# Fitting a helical minibinder to an EthD domain

How can a small protein cover a surface where oily and charged groups lie side by side? This site on an EthD domain-containing protein from Xylariales mixes aromatic rings, small side chains, lysines and aspartates across helix, loop and strand. Burying nonpolar surface is generally favorable, but a polar group stripped of water needs a new partner.

Target sequence: MVAATVSVCYPAGVKFDMDYYIKTHMPLVQKHWAKHGLKSWKVGHYTNPEAPYAVQAWLEWEDLSQWGKATATPEAKEIFDDIANFSDKTPVTLSGTITGGASW

Starting minibinder, 77 residues: ASEAEIRRLKREVDWNFQAMLFYKRFGQEAAPIFQEKVRRGEISRAEAEGLLQQLRDYSEEKRQKYLEYRRLYREAQ

A model of the two together, with the target as the first chain:
Amino acid sequence: MVAATVSVCYPAGVKFDMDYYIKTHMPLVQKHWAKHGLKSWKVGHYTNPEAPYAVQAWLEWEDLSQWGKATATPEAKEIFDDIANFSDKTPVTLSGTITGGASW
Amino acid sequence: ASEAEIRRLKREVDWNFQAMLFYKRFGQEAAPIFQEKVRRGEISRAEAEGLLQQLRDYSEEKRQKYLEYRRLYREAQ
């Protein structure tokens, strides 16, 4: 029951601590935002040297308004301030509705 | 000040400036979402405005940190 996706993309050339991201940051995000409709997260690392981004997180939400509301919570400040602990660059975020999918 | 401290202050300047812009972008994206929710009766106008104000407040906090670190950076040189 997910209708929205948010991508958090860290630019090519970023100095990025993946271990911290997976073991500390994303669990913090889940802790604070699962109750606000965040349903899943996953993280990818892009190895193509011509790619504009090196790391991407996909966050799937019940509804897109929940993403908007989550960023306005007091916990959002803690989450966003934590980014400096694993990345030397701010991410680009993309948000939208999920219009289709399949799994098997 | 030491070269290490100057580099640290420059990173804080750059980071807080980008964080200010980051919160501003979230507010711009969230505004139409909250406005539609209000039109559908799913949240109150007061709740929507309160949430948008929090995003503006976060951006302002980072702006103040940016200005403070910018001052310190200039003094350390």

All structures and changes in binding described here come from computation, not experiment. Each trial edits the parent, meaning the best binder so far, and is compared with it. Residues belong to the binder unless marked as the target's.

## The binder's two helices

Trial 1. The starting design cannot be placed reliably on the target, so its contacts are unknown. What happens when E47L replaces an acid on helix 2 with a nonpolar side chain?

Prediction: The variant ranks lower. Its placement is also uncertain, leaving no contacts to explain why.

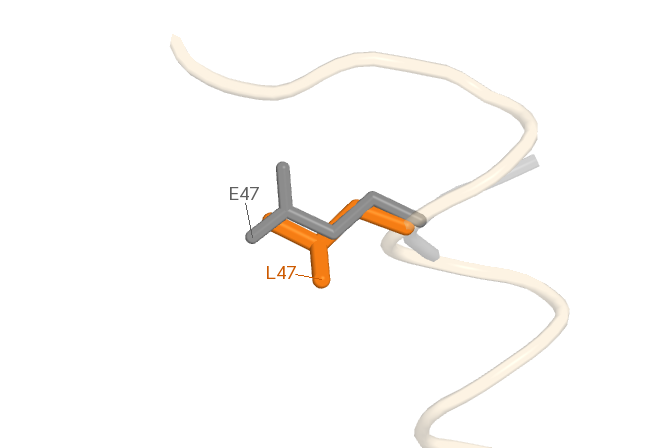
E47L, with the old binder laid onto the new pose, shows the old side chain in gray and the new in orange; target residues, blue elsewhere, are too distant to draw. Each close-up shows one of several predicted models, with close polar atoms joined by dashes; only those that persist from model to model count as bonds in the text.

Trial 2. W15 sits on helix 1, its partners unknown. How does W15N, trading a large ring for a small amide, fare?

Prediction: Predicted binding is reduced. Losing nonpolar surface may matter, but there is no dependable structure to check.

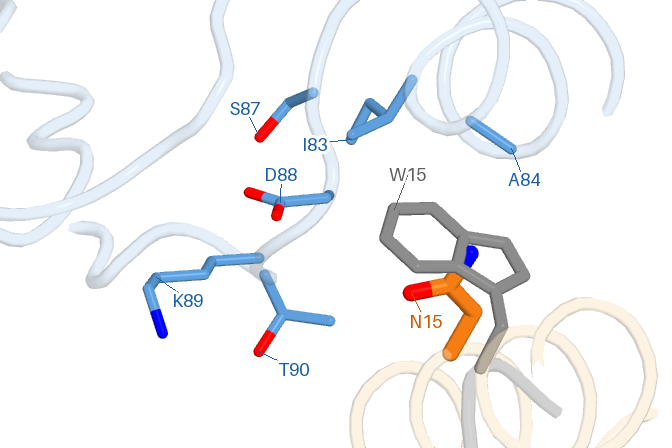
W15N is shown with target I83, A84 and S87 through T90.

Trial 3. What about W15H, which puts a smaller, more polar ring at the same position?

Prediction: This too ranks below the parent. With the complex still unsettled, the cause stays open.

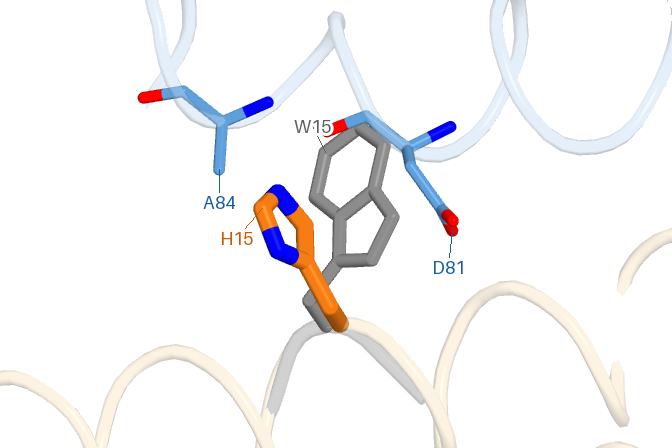
W15H appears beside target D81 and A84, with the old binder laid onto the new pose.

Trial 4. F26, further along helix 1, likewise has no known partners. What does F26Q, from phenyl ring to flexible amide, do?

Prediction: The design ranks far higher and becomes the parent. It now has a well-defined placement, with Q26 lying against target W67 and T71 and hydrogen bonding to both. The amide may satisfy polar groups that a phenyl ring cannot.

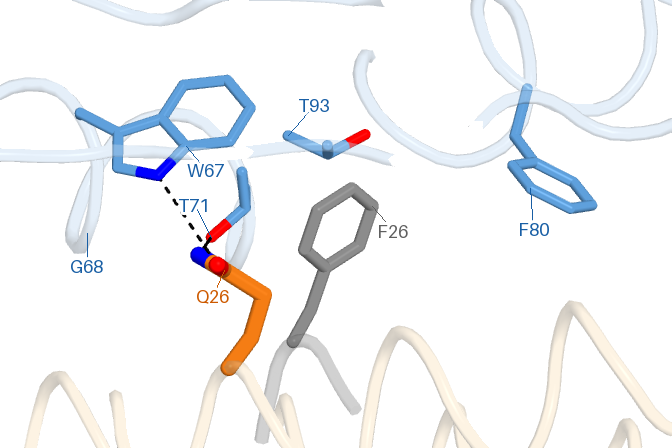
F26Q is shown with target W67, G68, T71, F80 and T93.

## Helix 2 and the target's lysines

Trial 5. E61 forms a salt bridge with target K77. What follows when E61R reverses its charge?

Prediction: The modelled interaction gets weaker. R61 touches target K77, but the two positive charges probably repel. Y58 also loses its contact with that lysine, while F34 gains one with target K69.

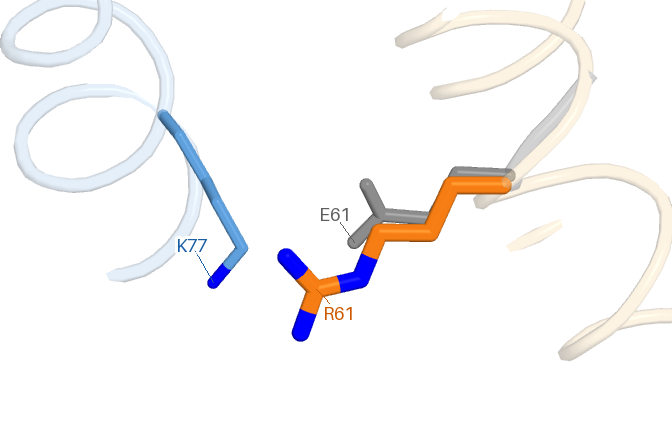
E61R is drawn beside target K77.

Trial 6. L51 rests against target K69 and A72. How does the bulkier L51F compare?

Prediction: It is inferior by the score. F51 keeps both neighbors, but the salt bridge from E47 to target K69 disappears, suggesting that the ring disturbs this charge pair.

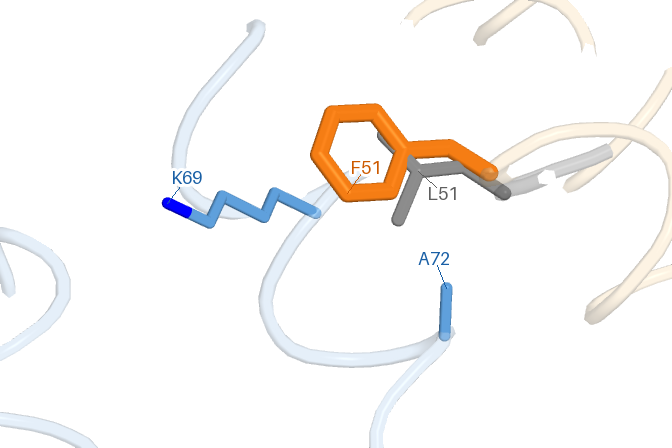
L51F is shown with target K69 and A72.

## Helix 1, from the target's loop to its strand

Trial 7. Q18 touches T90 in the target's loop. Does Q18R, adding length and positive charge, make a difference?

Prediction: Predicted binding is essentially unchanged, and the parent stays. R18 meets the same threonine, and its charge apparently finds no partner.

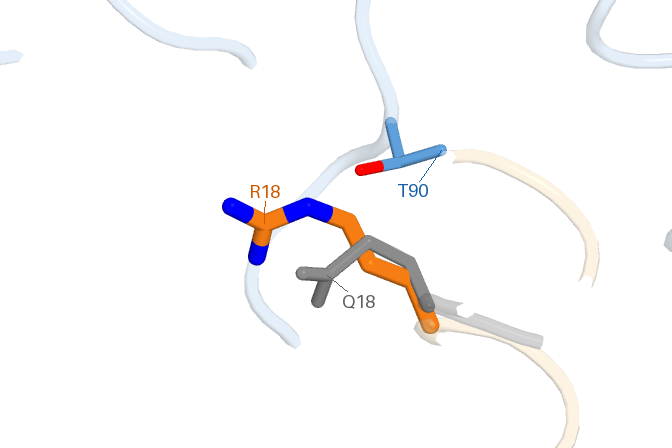
Q18R appears next to target T90.

Trial 8. F22 contacts target W67, T71 and T93, while L55 on helix 2 meets target T71 and A72. What comes of combining F22N and L55I?

Prediction: The pair ranks far lower, and the binder can no longer be placed reliably. Losing the ring is a plausible cause, but this trial cannot separate it from the altered branching at position 55.

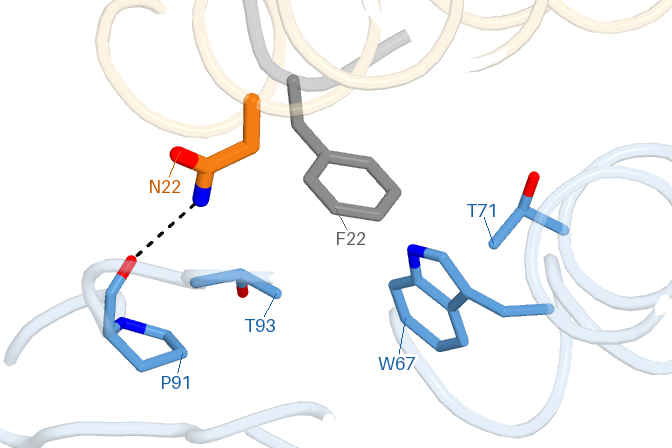
F22N is shown with target W67, T71, P91 and T93.

Trial 9. W15 spreads across target I83, A84, D88, K89 and T90, where helix gives way to loop. What is the effect of W15S?

Prediction: The variant is predicted to bind more weakly. Serine only grazes target T90. As asparagine and histidine also rank lower here, the breadth of the tryptophan ring seems to matter.

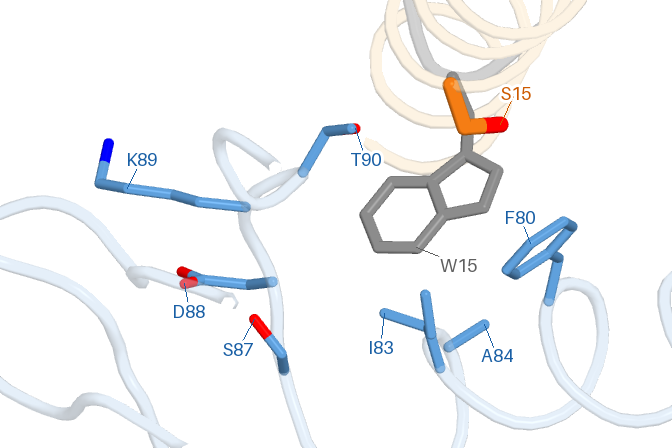
W15S is drawn with target F80, I83, A84 and S87 through T90.

Trial 10. E29 hydrogen bonds to S95 on the target's strand, and F34 lies against target G68. How do two leucines, E29L and F34L, fare?

Prediction: Predicted binding is greatly improved, and both edits pass into the parent. L29 contacts target W67 and T93, while L34 meets target K69. Covering the target's tryptophan with a nonpolar side chain plausibly helps, although this trial credits neither edit alone.

Other contacts shift too. Q18 trades its simple contact with target T90 for hydrogen bonds to the backbone of target D88 and T90. F22 leaves target W67 and gains target T90, and A19 loses touch with target F80.

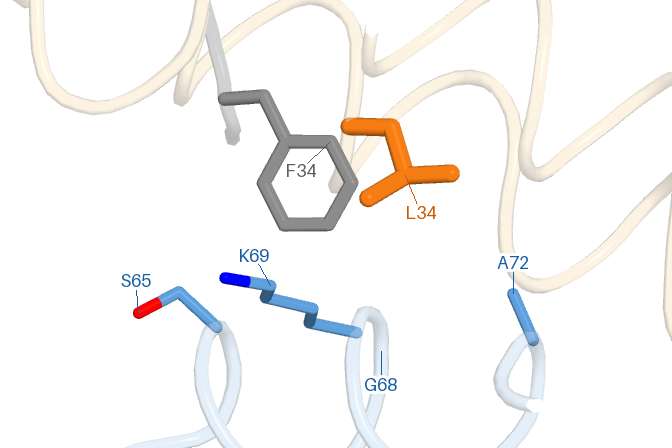
F34L is shown with target S65, G68, K69 and A72.

Trial 11. W15 still covers the target's helix-to-loop junction, and Y23 touches target F80 while hydrogen bonding to target D81. What if W15V and Y23M replace both rings with aliphatic groups?

Prediction: The design falls far below the parent and yields no trustworthy complex. Valine offers less surface and methionine lacks the hydroxyl, so either edit could be responsible.

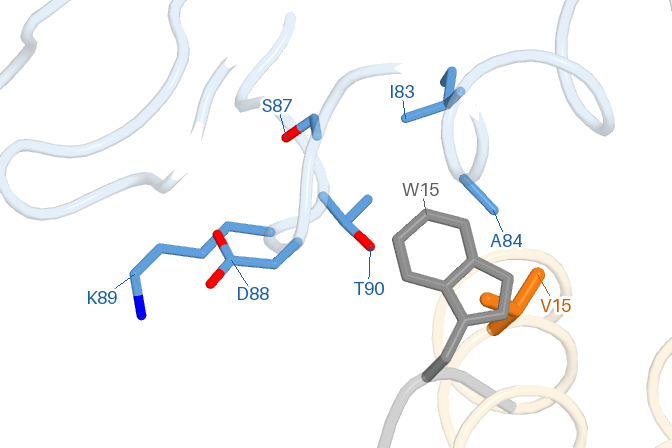
W15V appears with target I83, A84 and S87 through T90.

Trial 12. L29 sits against target W67 and T93. How does L29Y, bringing a ring and a hydroxyl, compare?

Prediction: The modelled interaction gets much weaker, and the binder's position becomes uncertain. Tyrosine may be too bulky or rigid for the space that leucine occupies.

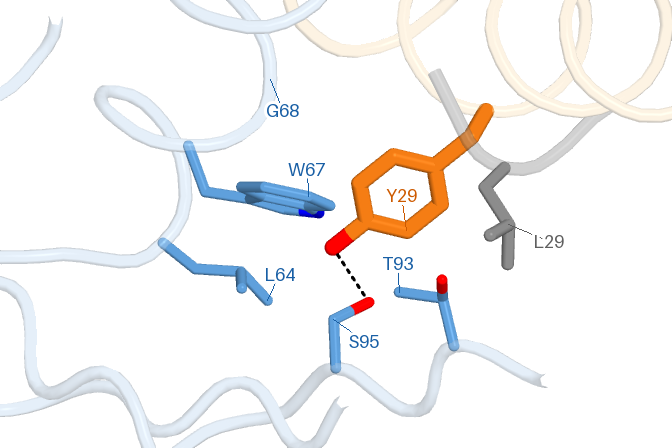
L29Y is shown with target L64, W67, G68, T93 and S95.

## Polar side chains on both helices

Trial 13. Q18 hydrogen bonds to the backbone of target D88 and T90. E61 pairs with target K77, though it also lies near the like-charged target D81. What do Q18N and E61W do together?

Prediction: Predicted binding is sharply reduced, with no reliable contacts to inspect. The shorter amide may miss the backbone, and tryptophan cannot form a salt bridge, but their separate effects are unknown.

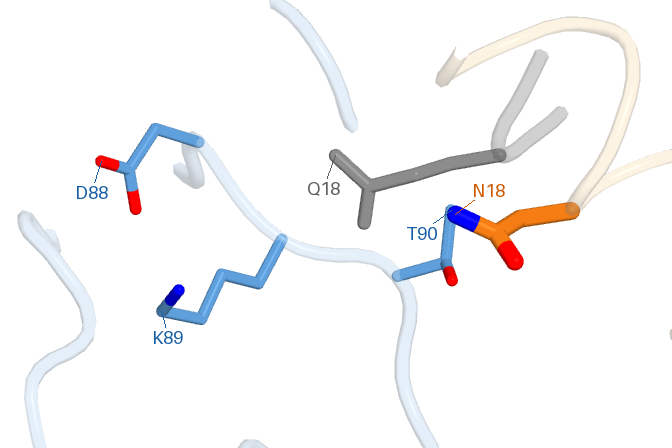
Q18N is drawn with target D88, K89 and T90.

Trial 14. In this parent Q26 rests on target F80, without its earlier hydrogen bonds, and E61 pairs with target K77. Where do Q26R and E61D leave the design?

Prediction: It ranks far lower and loses its defined placement. A charge beside the target's phenylalanine could be costly to bury, or the shorter acid could fall short of the lysine.

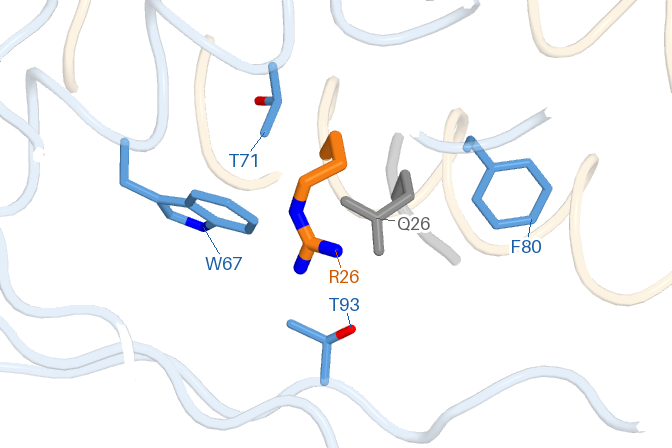
Q26R is shown with target W67, T71, F80 and T93.

Trial 15. Q26 touches target F80, and E47 forms a salt bridge with target K69. What happens when Q26T and E47D shorten both while keeping them polar?

Prediction: The variant is far inferior by the score, and its arrangement on the target is unclear. Reach may matter at either position or both.

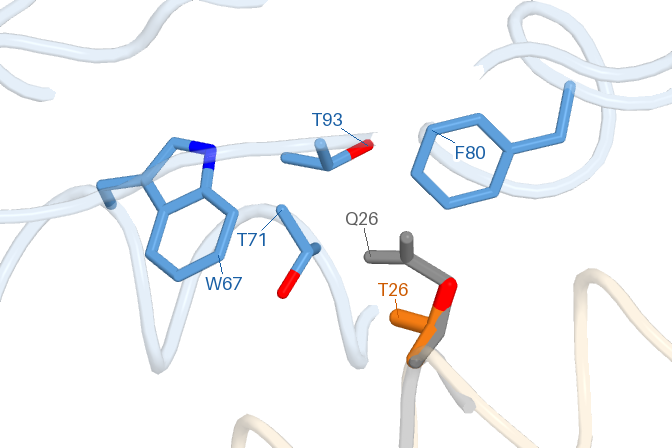
Q26T, laid onto the parent's pose, appears with target W67, T71, F80 and T93.

## Aromatic and aliphatic contacts

Trial 16. F22 now lies against target F80, T90 and P91. What does F22N do on its own?

Prediction: The design is predicted to bind far more weakly and cannot be positioned with confidence. A small amide probably cannot replace a phenyl group against the target's phenylalanine and proline rings. This edit might also account for trial 8, although the parent there differs.

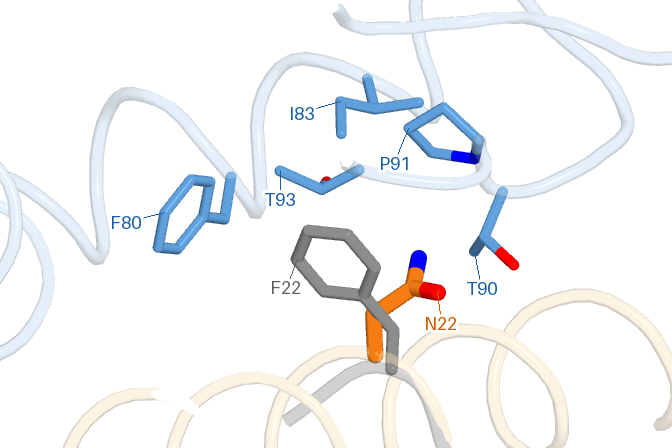
F22N, laid onto the parent's pose, is shown with target F80, I83, T90, P91 and T93.

Trial 17. Y58 on helix 2 touches target K77. How does the larger ring system of Y58W fare?

Prediction: It ranks higher, and the parent takes on this edit. W58 spans target A72, T73, P74 and K77, while Q54 gives up its contact with target P74. The wider coverage likely outweighs that loss.

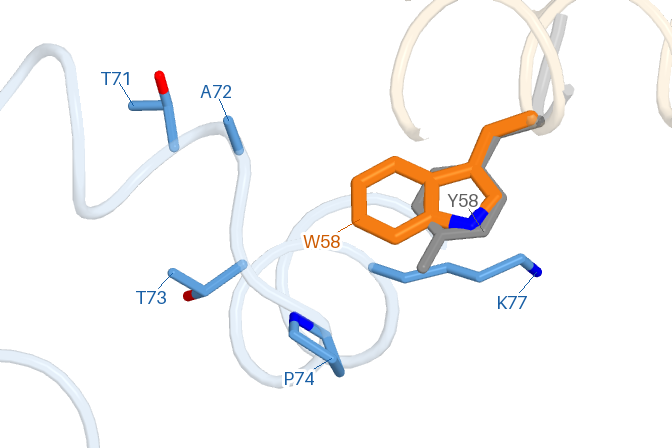
Y58W is drawn with target T71, A72, T73, P74 and K77.

Trial 18. L29 still contacts target W67 and T93. What if L29E restores the starting glutamate while L34 stays?

Prediction: The modelled interaction gets weaker. E29 regains its hydrogen bond to target S95 but loses both of leucine's contacts. Taken with the tyrosine variant, this suggests a preference for a medium-sized nonpolar side chain.

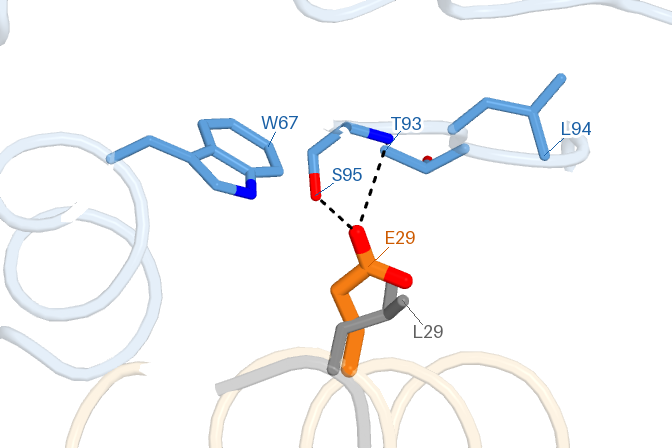
L29E is shown with target W67, T93, L94 and S95.

Trial 19. F22 meets target F80, T90 and P91, while I33 on helix 1 nestles among target L64, S65, W67 and G68. What results from F22D with I33V?

Prediction: Predicted binding is greatly reduced, and no dependable complex emerges. Aspartate probably suits position 22 as poorly as asparagine does, though trimming I33 may contribute.

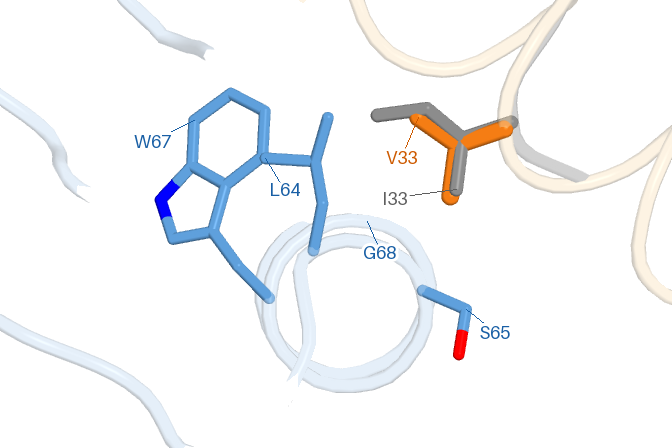
I33V, laid onto the parent's pose, appears with target L64, S65, W67 and G68.

## The whole interface

The best design is the one from trial 17, carrying F26Q, E29L, F34L and Y58W. It ranks far above the start, and its interface is predicted with confidence.

Final sequence: ASEAEIRRLKREVDWNFQAMLFYKRQGQLAAPILQEKVRRGEISRAEAEGLLQQLRDWSEEKRQKYLEYRRLYREAQ

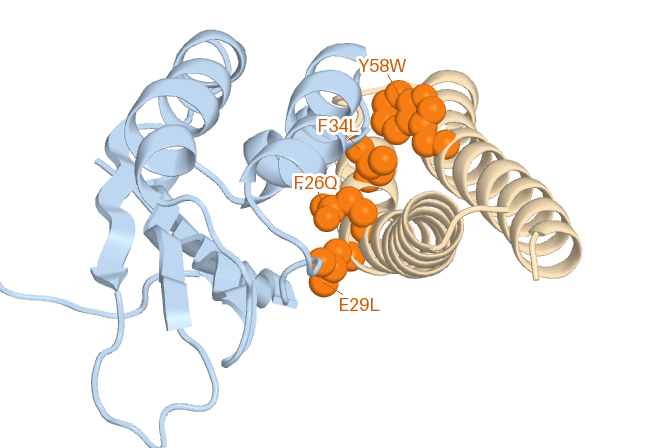
The final complex shows the target in pale blue and the binder in pale orange, with side chains that differ from the start as orange spheres.

On helix 1, the predictions favor a broad tryptophan at position 15 over the target's helix-to-loop junction, phenylalanine at 22 against target F80 and P91, and leucine at 29 against target W67. Position 26 prefers glutamine to phenylalanine. Q18 hydrogen bonds to the target's loop backbone, though an earlier parent tolerates arginine there. Y23, I33, L34 and K37 extend the contact surface, but none is tested alone.

On helix 2, they favor tryptophan at 58, leucine over phenylalanine at 51, and glutamates at 47 and 61 facing target K69 and K77. The model also has Q54 and L55 meeting target A72, and K62 pairing with target D81 despite lying near target K77.

The predictions argue against small or polar replacements for the rings at 15 and 22, aromatic bulk at 29 or 51, an acid at 29 and a positive charge at 61. Overall they favor nonpolar side chains sized to each patch, with acids placed to meet the target's lysines.